# Mutating a minibinder against an iron-molybdenum cofactor biosynthesis protein

The starting design is a 66-residue minibinder that lays two helices and a loop against its target, a dinitrogenase iron-molybdenum cofactor biosynthesis protein from Thermoprotei. Nothing here is measured in a lab; structures and outcomes alike are computed.

Target: MSIKIAFTTNKGGLDDKVAERFGRAKTFTIVEIDNEGNILSIDVIENPGAEAASGAGIKAVQKLVDMGINIVVGPSPGPNAYMALQQAGIKLYILPGLEVRKALSKIIGELSK

Starting design: QDYSEAFGGFSLEQVLEMIGEILKENGIEPTIENYLENLRYMMLDADHPNEDPLEEAKEILKEREQ

Computed backbone of the complex, before any changes:
């Protein structure tokens, strides 16, 4: 069993920082972990919301749903994106500007309680 | 003032309630400063005019504390 965590990022990767935009972040960095917190995979994908003419947040959330994301880490999303995350059951952590590596460690710690 | 176009049809008061939920779920103190910081992040993608939702939000939040 695994958990998929998406971080809003710009260049992407563990050494990037959590972006300060949600729906228009350039990429998502997707980290899949096992139930012991070991990293199973790291992928950087383009965020389809980044260049959307409208509805960037909704398009971003739809992509996260399609990929089976359990947890998203970013800044506060807009209201429609927030409602979409709630509807999809995707847990939201607010950690803009923190290194992805550090944000991941915080989340793994939260999951082990 | 009506910010609903920038906020997808939600009033400023509804947006502030959502921010309150986000702060609570993340264990963040529900101070006026933390509300306004998160409102600013919501606005970054909207490119809202540099007036008023922040000052009006501050006034609403101050009234709630009284």
């Amino acid at each position: 069993m695994s958990i998929k965590i998406a971080f809003t990022t710009n260049k992407g990767g563990l050494d990037d920082k959590v972006a300060e935009r949600f729906g228009r972040a350039k990429t998502f960095t997707i980290v899949e972990i096992d139930n012991e917190g070991n990293i199973l995979s790291i992928d950087v994908i383009e965020n389809p919301g980044a260049e959307a003419a409208s509805g960037a947040g909704i398009k971003a959330v739809q992509k996260l749903v399609d990929m089976g994301i359990n947890i998203v880490v970013g800044p506060s999303p807009g209201p429609n994106a927030y409602m979409a995350l709630q509807q999809a059951g995707i847990k939201l952590y607010i950690l803009p500007g923190l290194e992805v590596r550090k944000a991941l460690s915080k989340i793994i710690g939260e999951l082990s309680k | 003032q009506d910010y609903s176009e920038a906020f997808g049809g939600f009033s400023l008061e509804q947006v502030l309630e959502m921010i309150g939920e986000i702060l609570k779920e993340n264990g963040i103190e529900p101070t006026i400063e933390n509300y306004l910081e998160n409102l600013r992040y919501m606005m970054l993608d909207a490119d809202h005019p540099n007036e008023d939702p922040l000052e009006e939000a501050k006034e609403i939040l101050k009234e709630r504390e009284q």

The binder's first helix covers target Pro79, Tyr82, Met83 and the strand from Leu92 to Ile94. Its second meets the target loops around Arg21 and Ser76. In each round, a script mutates the parent sequence, meaning the best binder so far.

## Round 1: alanine in place of Asn26, glutamine in place of Met42

Q: Asn26 hydrogen-bonds to the target backbone at Leu92 and Ile94, while Met42 rests on target Ser76 and Pro77. Would these mutations strengthen the grip?

A: No, the predicted grip weakens, so the parent sequence stays. Gln42 bonds to the backbone of target Pro77, but Ala26 lets go of the strand, and binder Glu21 loses its bond to target Tyr82. The new bond probably cannot repay those losses.

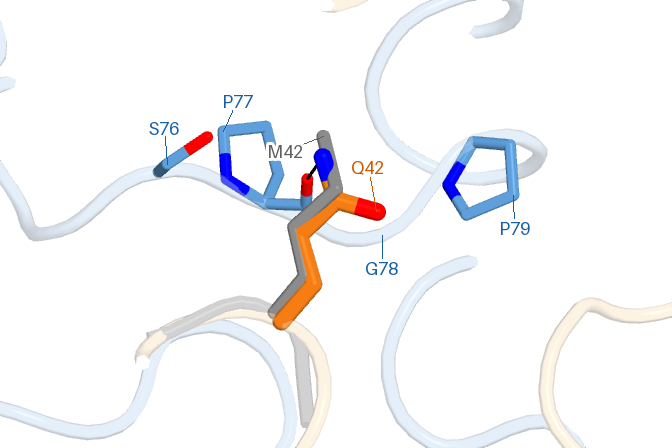
Glutamine (orange) in place of Met42 (gray), with target Ser76 through Pro79 (blue). Only one of the repeated predictions is pictured each time, with dashes for its possible hydrogen bonds; the text follows the consensus of the predictions, so the two can differ.

## Round 2: phenylalanine in place of Glu21, leucine in place of Asn38

Q: Glu21 hydrogen-bonds to target Tyr82, and Asn38 to target Ser76. Good idea or bad idea for binding?

A: Neither, really. Predicted binding holds steady, and the parent sequence stays. Phe21 leans on target Tyr82, and Leu38 bonds to target Ser76 through backbone. Nonpolar contact may offset the lost side-chain bonds.

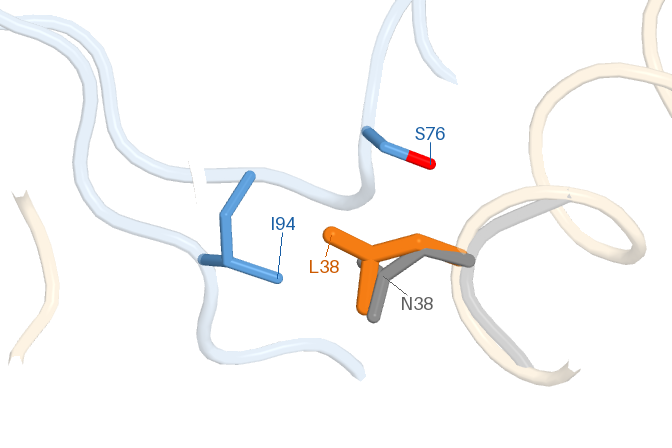
Leucine in place of Asn38, with target Ser76 and Ile94.

## Round 3: isoleucine in place of Val15, glutamine in place of Glu25, arginine in place of Asn38, glutamate in place of Leu44

Q: Val15 grazes target Pro79, Glu25 bonds to target Tyr82, Asn38 bonds to target Ser76, and Leu44 touches target Glu20. Would you keep this variant or drop it?

A: Drop it; predicted binding suffers badly. Ile15 settles on target Pro79 and Glu44 makes a backbone bond with target Arg21, but Gln25 loses its bond. Arg38 keeps its bond and reaches target Ile94, and its bulk may explain why binder Met42 leaves target Ser76.

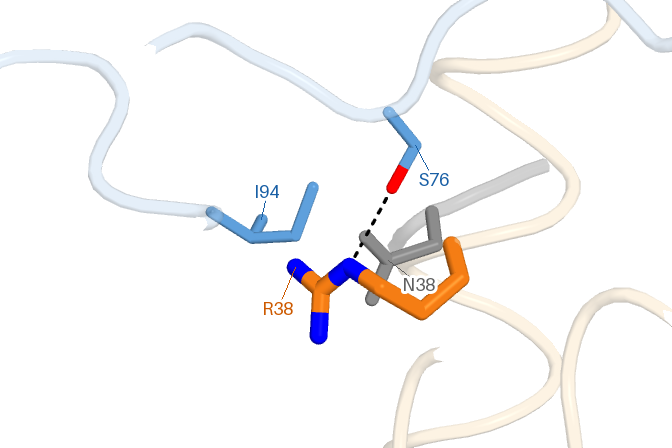
Arginine in place of Asn38, with target Ser76 and Ile94.

## Round 4: serine in place of Gly8, serine in place of Glu25, valine in place of Tyr41, asparagine in place of Met42

Q: Gly8 brushes target Asn80, and Glu25 bonds to target Tyr82. Tyr41 spans target Glu20, Pro75 and Pro96, and Met42 covers target Ser76 and Pro77. Would the grip tighten?

A: No, the modelled grip is far weaker, and the variant is dropped. Ser8 bonds to target Asn80, and Asn42 to target backbone, but Ser25 loses contact and Val41 reaches only target Pro75. Hydrogen bonds, which compete with water, probably cannot replace the broad surfaces of two large side chains.

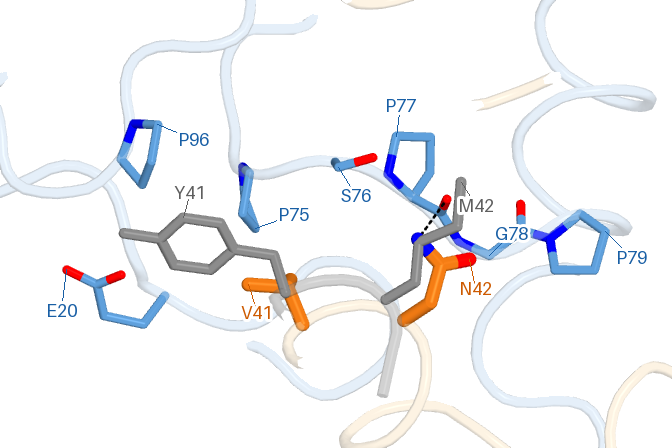
Valine in place of Tyr41 and asparagine in place of Met42, with target Glu20, Pro75 through Pro79, and Pro96.

## Round 5: tyrosine in place of Phe10, glutamine in place of Asn38

Q: Phe10 lies on target Pro79, and Asn38 bonds to target Ser76. Is this pair a good idea or a bad one?

A: A good one: predicted affinity rises, and this becomes the parent sequence. Tyr10 covers target Met83 as well as Pro79, while Gln38 preserves the bond. Wider aromatic contact may help, though neither mutation is tested alone.

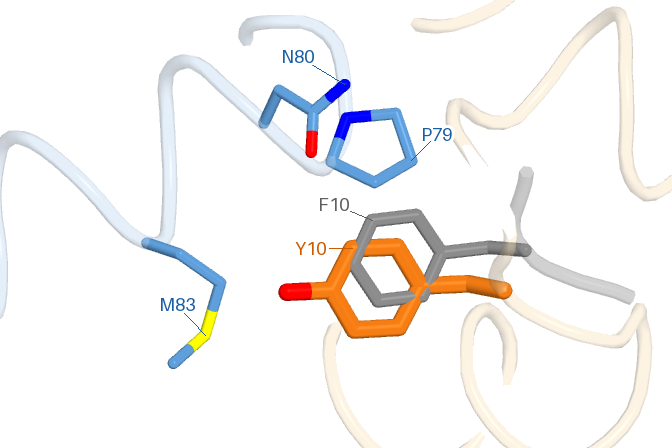
Tyrosine in place of Phe10, with target Pro79, Asn80 and Met83.

## Round 6: histidine in place of Gln38, glutamate in place of Asp47

Q: Gln38 bonds to target Ser76, and Asp47 forms a salt bridge with target Arg24. Keep or drop?

A: Drop it; computed binding suffers. Both interactions survive, His38 adds contact with target Ile94, and Glu47 reaches target Ser54 and Gly55. The contacts do not explain the decline.

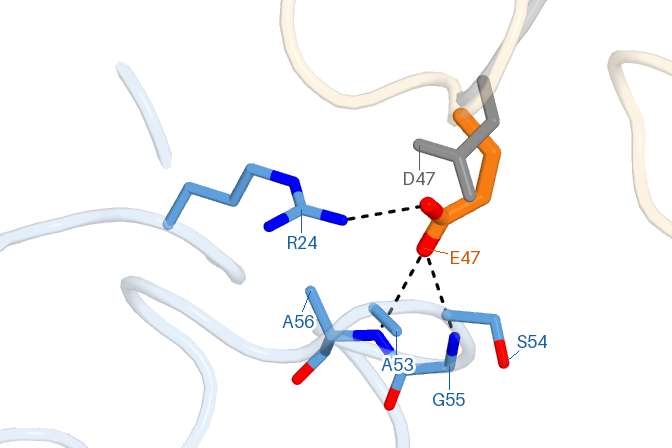
Glutamate in place of Asp47, with target Arg24 and Ala53 through Ala56.

## Round 7: isoleucine in place of Met18, leucine in place of Ala46

Q: Met18 touches target Pro79, Tyr82 and Met83, while Ala46 has no lasting contact. Would these mutations strengthen the hold?

A: Yes, predicted binding strengthens, and both enter the parent sequence. Ile18 gives up target Met83, and Leu46 skims target Gly78 and Pro79. Binder Met42 gains contact with target Pro77, and binder Asp45 bonds to the backbone of target Arg24, suggesting a better-seated second helix.

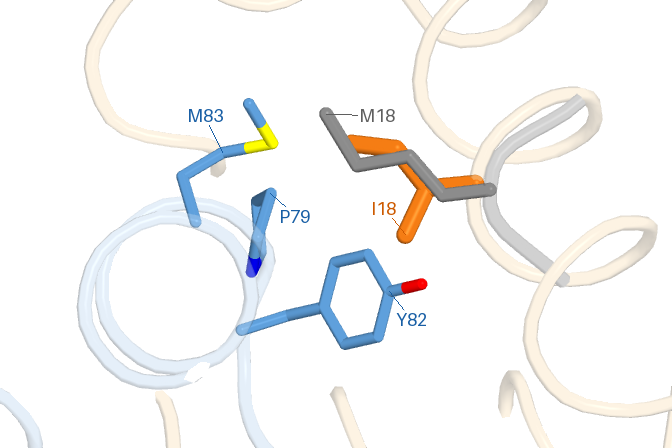
Isoleucine in place of Met18, with target Pro79, Tyr82 and Met83.

## Round 8: arginine in place of Tyr10, glutamate in place of Asn26

Q: Tyr10 now rests on target Pro79 and Asn80, and Asn26 bonds to the target strand. Good idea or bad?

A: Bad idea; predicted binding drops sharply, so the parent sequence stays. Arg10 touches target Pro79 and bonds to Asn80, but Glu26 loses the bond to target Leu92. An amide both donates and accepts hydrogen bonds, whereas a carboxylate only accepts, which probably suits this strand less.

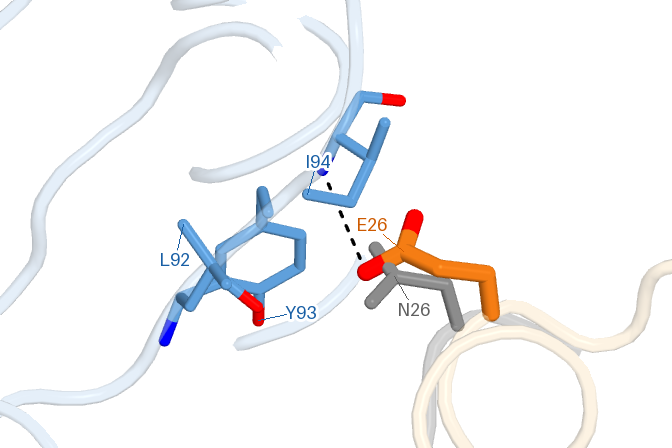
Glutamate in place of Asn26, with target Leu92, Tyr93 and Ile94.

## Round 9: threonine in place of Ser4, valine in place of Met43

Q: Neither original residue touches the target consistently. Would you keep this variant?

A: Either way; predicted binding hardly shifts, and the parent sequence stays. The new residues also lack steady contacts, which likely explains the result.

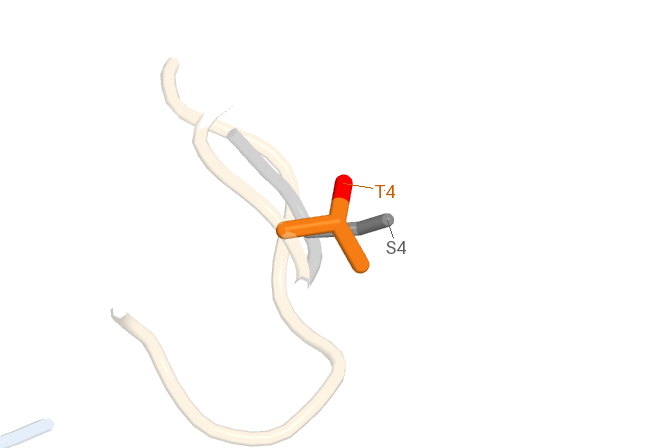
Threonine in place of Ser4, with no target residue near enough to draw.

## Round 10: arginine in place of Glu25, valine in place of Asn26

Q: Glu25 bonds to target Tyr82, and Asn26 to target Leu92 and Ile94. Would the binder grip harder?

A: No, the predicted grip is much weaker, and both are discarded. Arg25 keeps its bond and adds target Gln86, but Val26 merely leans on target Ile94. Its side chain cannot hydrogen-bond to the strand, the likeliest cost.

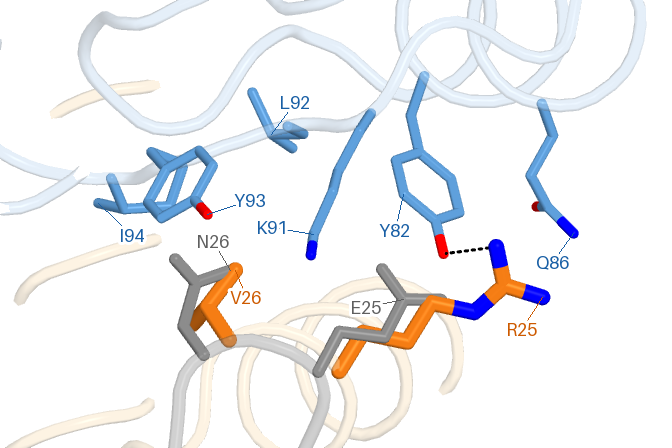
Arginine in place of Glu25 and valine in place of Asn26, with target Tyr82, Gln86 and Lys91 through Ile94.

## Round 11: histidine in place of Ile22, asparagine in place of Asp47

Q: Ile22 nestles against target Tyr82 and Ile94, and Asp47 pairs with target Arg24. Good or bad for binding?

A: Bad; expected affinity falls steeply, and the parent sequence stays. His22 adds target Pro77, but binder Asn26 loses target Leu92 and Tyr93. Asn47 trades the salt bridge for a hydrogen bond to target Arg21. Both the polar ring in a nonpolar patch and the missing charge may hurt.

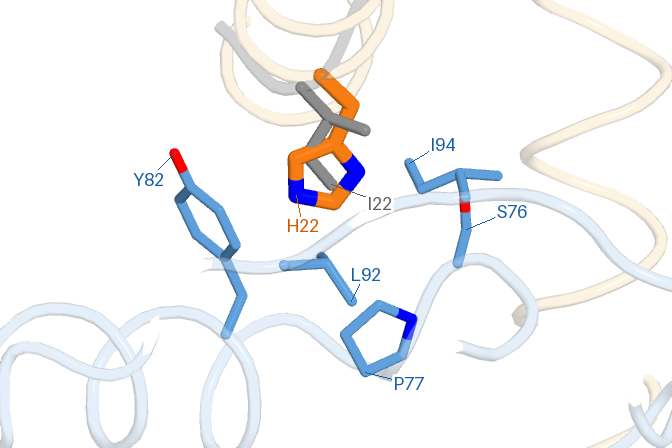
Histidine in place of Ile22, with target Pro77, Tyr82, Leu92 and Ile94.

## Round 12: lysine in place of Phe7, glutamine in place of Met42, serine in place of Asp45, leucine in place of Asp47

Q: Phe7 and Met42 cover the target's Ser76 to Pro79 loop, Asp45 bonds to target backbone from Phe22 to Arg24, and Asp47 pairs with target Arg24. Keep or drop?

A: Drop it; predicted binding suffers greatly. The binder cannot be placed reliably, so its new contacts are unknown. Losing nonpolar cover and negative charge together plausibly removes too much support.

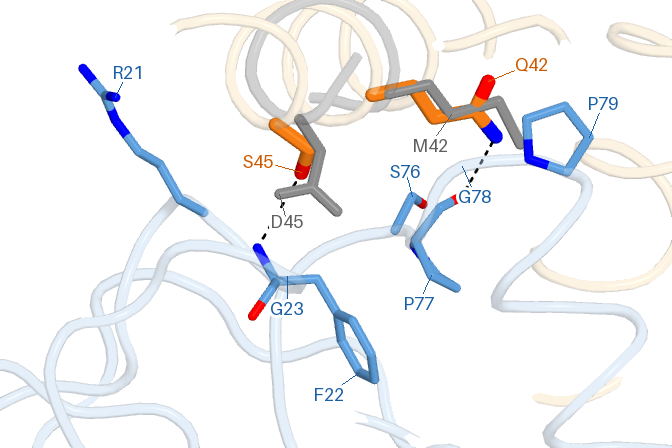
Serine in place of Asp45 and glutamine in place of Met42, with target Arg21 through Gly23 and Ser76 through Pro79.

## Round 13: phenylalanine in place of Tyr10, glutamate in place of Ile32, asparagine in place of Gln38, glutamate in place of Leu46

Q: Tyr10 touches target Pro79 and Asn80, Ile32 has no stable contact, Gln38 bonds to target Ser76, and Leu46 grazes target Gly78 and Pro79. Would the grip strengthen?

A: No, the computed grip weakens, and the parent sequence stays. Phe10 adds target Met83, Asn38 keeps the bond, Glu32 stays clear, and Glu46 presses on target Gly78 and Pro79. Undoing round 5 may be responsible, as may putting charge against proline.

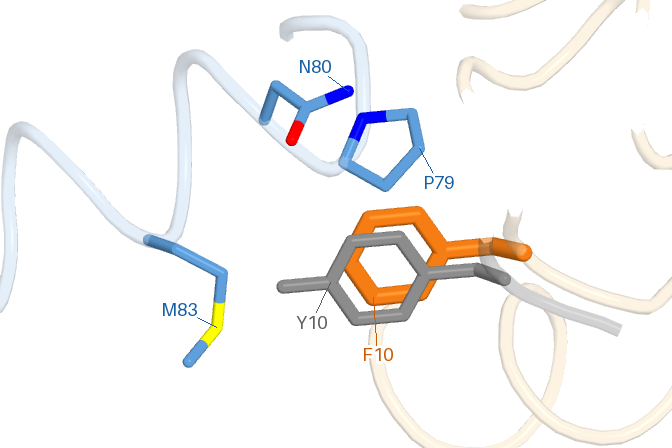
Phenylalanine in place of Tyr10, with target Pro79, Asn80 and Met83.

## Round 14: glutamate in place of Leu44, proline in place of Asn50

Q: Leu44 makes a backbone hydrogen bond with target Arg21, and Asn50 has no regular target partner. Good idea or bad?

A: Neither; predicted binding holds, and the parent sequence stays. Glu44 only brushes target Arg21, and Pro50 stays clear. Binder Asp45 swaps a backbone bond from target Arg24 to Gly78, perhaps compensating.

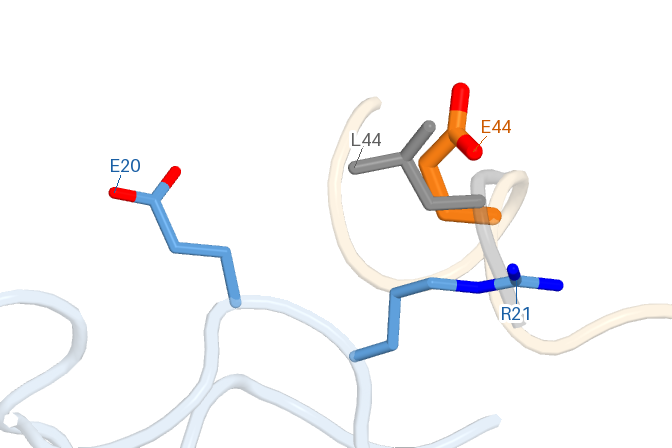
Glutamate in place of Leu44, with target Glu20 and Arg21.

## Round 15: threonine in place of Ser4, methionine in place of Ile18, asparagine in place of Glu25, aspartate in place of Glu56

Q: Ile18 touches target Pro79 and Tyr82, Glu25 bonds to target Tyr82, and Ser4 and Glu56 lack steady contacts. Keep or drop?

A: Keep it; predicted binding improves, making this the parent sequence. Met18 regains target Met83, while Thr4, Asn25 and Asp56 make no lasting contact. Binder Val15, Ile22 and Asp45 settle against target Pro79, Leu92 and Pro77, respectively. Closer packing may outweigh the lost bond, though no single mutation can be credited.

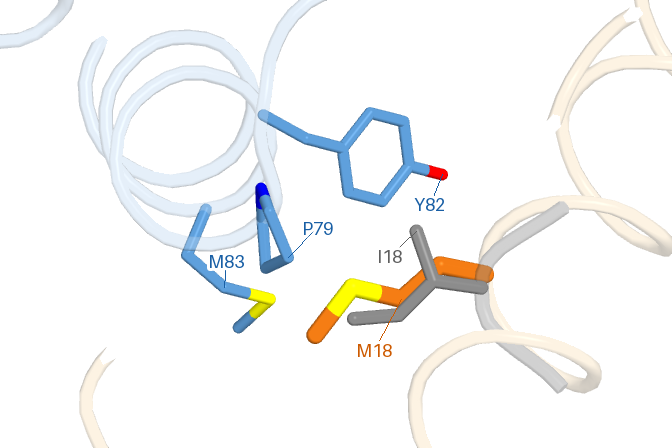
Methionine in place of Ile18, with target Pro79, Tyr82 and Met83.

## Round 16: alanine in place of Val15, aspartate in place of Glu17

Q: Val15 rests on target Pro79, and Glu17 has no steady contact. Would these mutations tighten the grip?

A: No, predicted binding stays roughly where it was, and the parent sequence stands. Ala15 only skims target Pro79, and Asp17 stays clear. Binder Met42 shifts onto that proline and binder Gly8 bonds to target Asn80, possibly making up the difference.

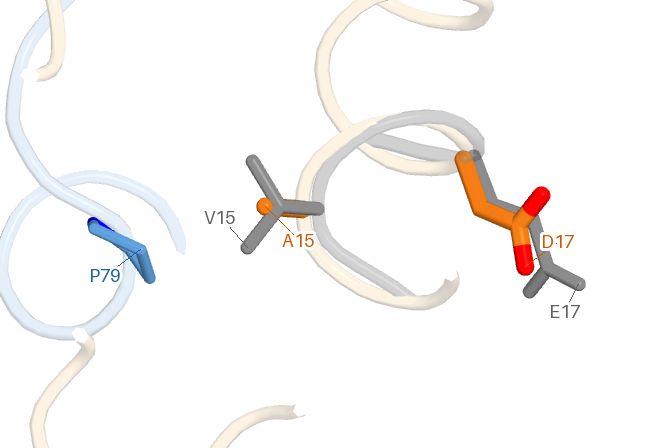
Alanine in place of Val15 and aspartate in place of Glu17, with target Pro79.

## The final design

The best design comes from round 15 and is predicted to bind far better than the start, with a confidently modelled interface. It carries forward Thr4, Tyr10, Asn25, Gln38, Leu46 and Asp56.

Final design: QDYTEAFGGYSLEQVLEMIGEILKNNGIEPTIENYLEQLRYMMLDLDHPNEDPLEDAKEILKEREQ

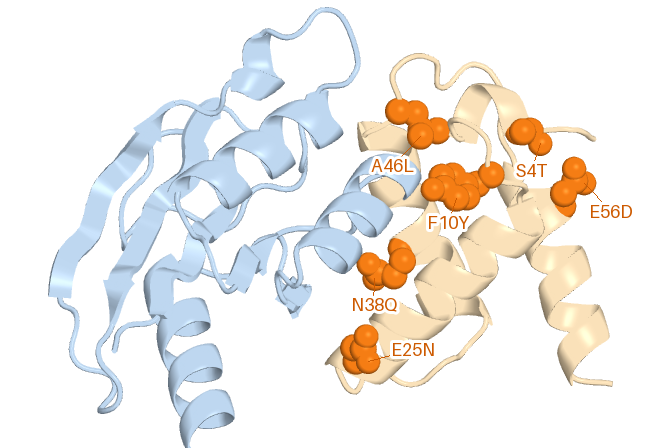
The final complex, with the target pale blue, the binder pale orange and side chains that differ from the start as orange spheres.

## What this target wants

Every round combines mutations, so lessons about single positions are inferences. The predictions favor aromatic or nonpolar side chains at binder positions 7, 10, 18 and 22, covering target Pro79, Tyr82, Met83 and Ile94. They also favor large ones, Tyr41 and Met42, over target Pro75 through Pro77.

Among polar contacts, they favor binder Asn26 against the target strand's backbone, an amide such as Gln38 beside target Ser76, Asp45 against the target's loop backbone, and Asp47 opposite target Arg24. Binder positions 15, 21, 25 and 44 appear more forgiving.

The predictions argue against replacing binder Asn26 or Asp47, shrinking Tyr41, making positions 22 or 42 polar, or putting arginine or histidine at 38. Added hydrogen bonds alone do not promise better predicted binding.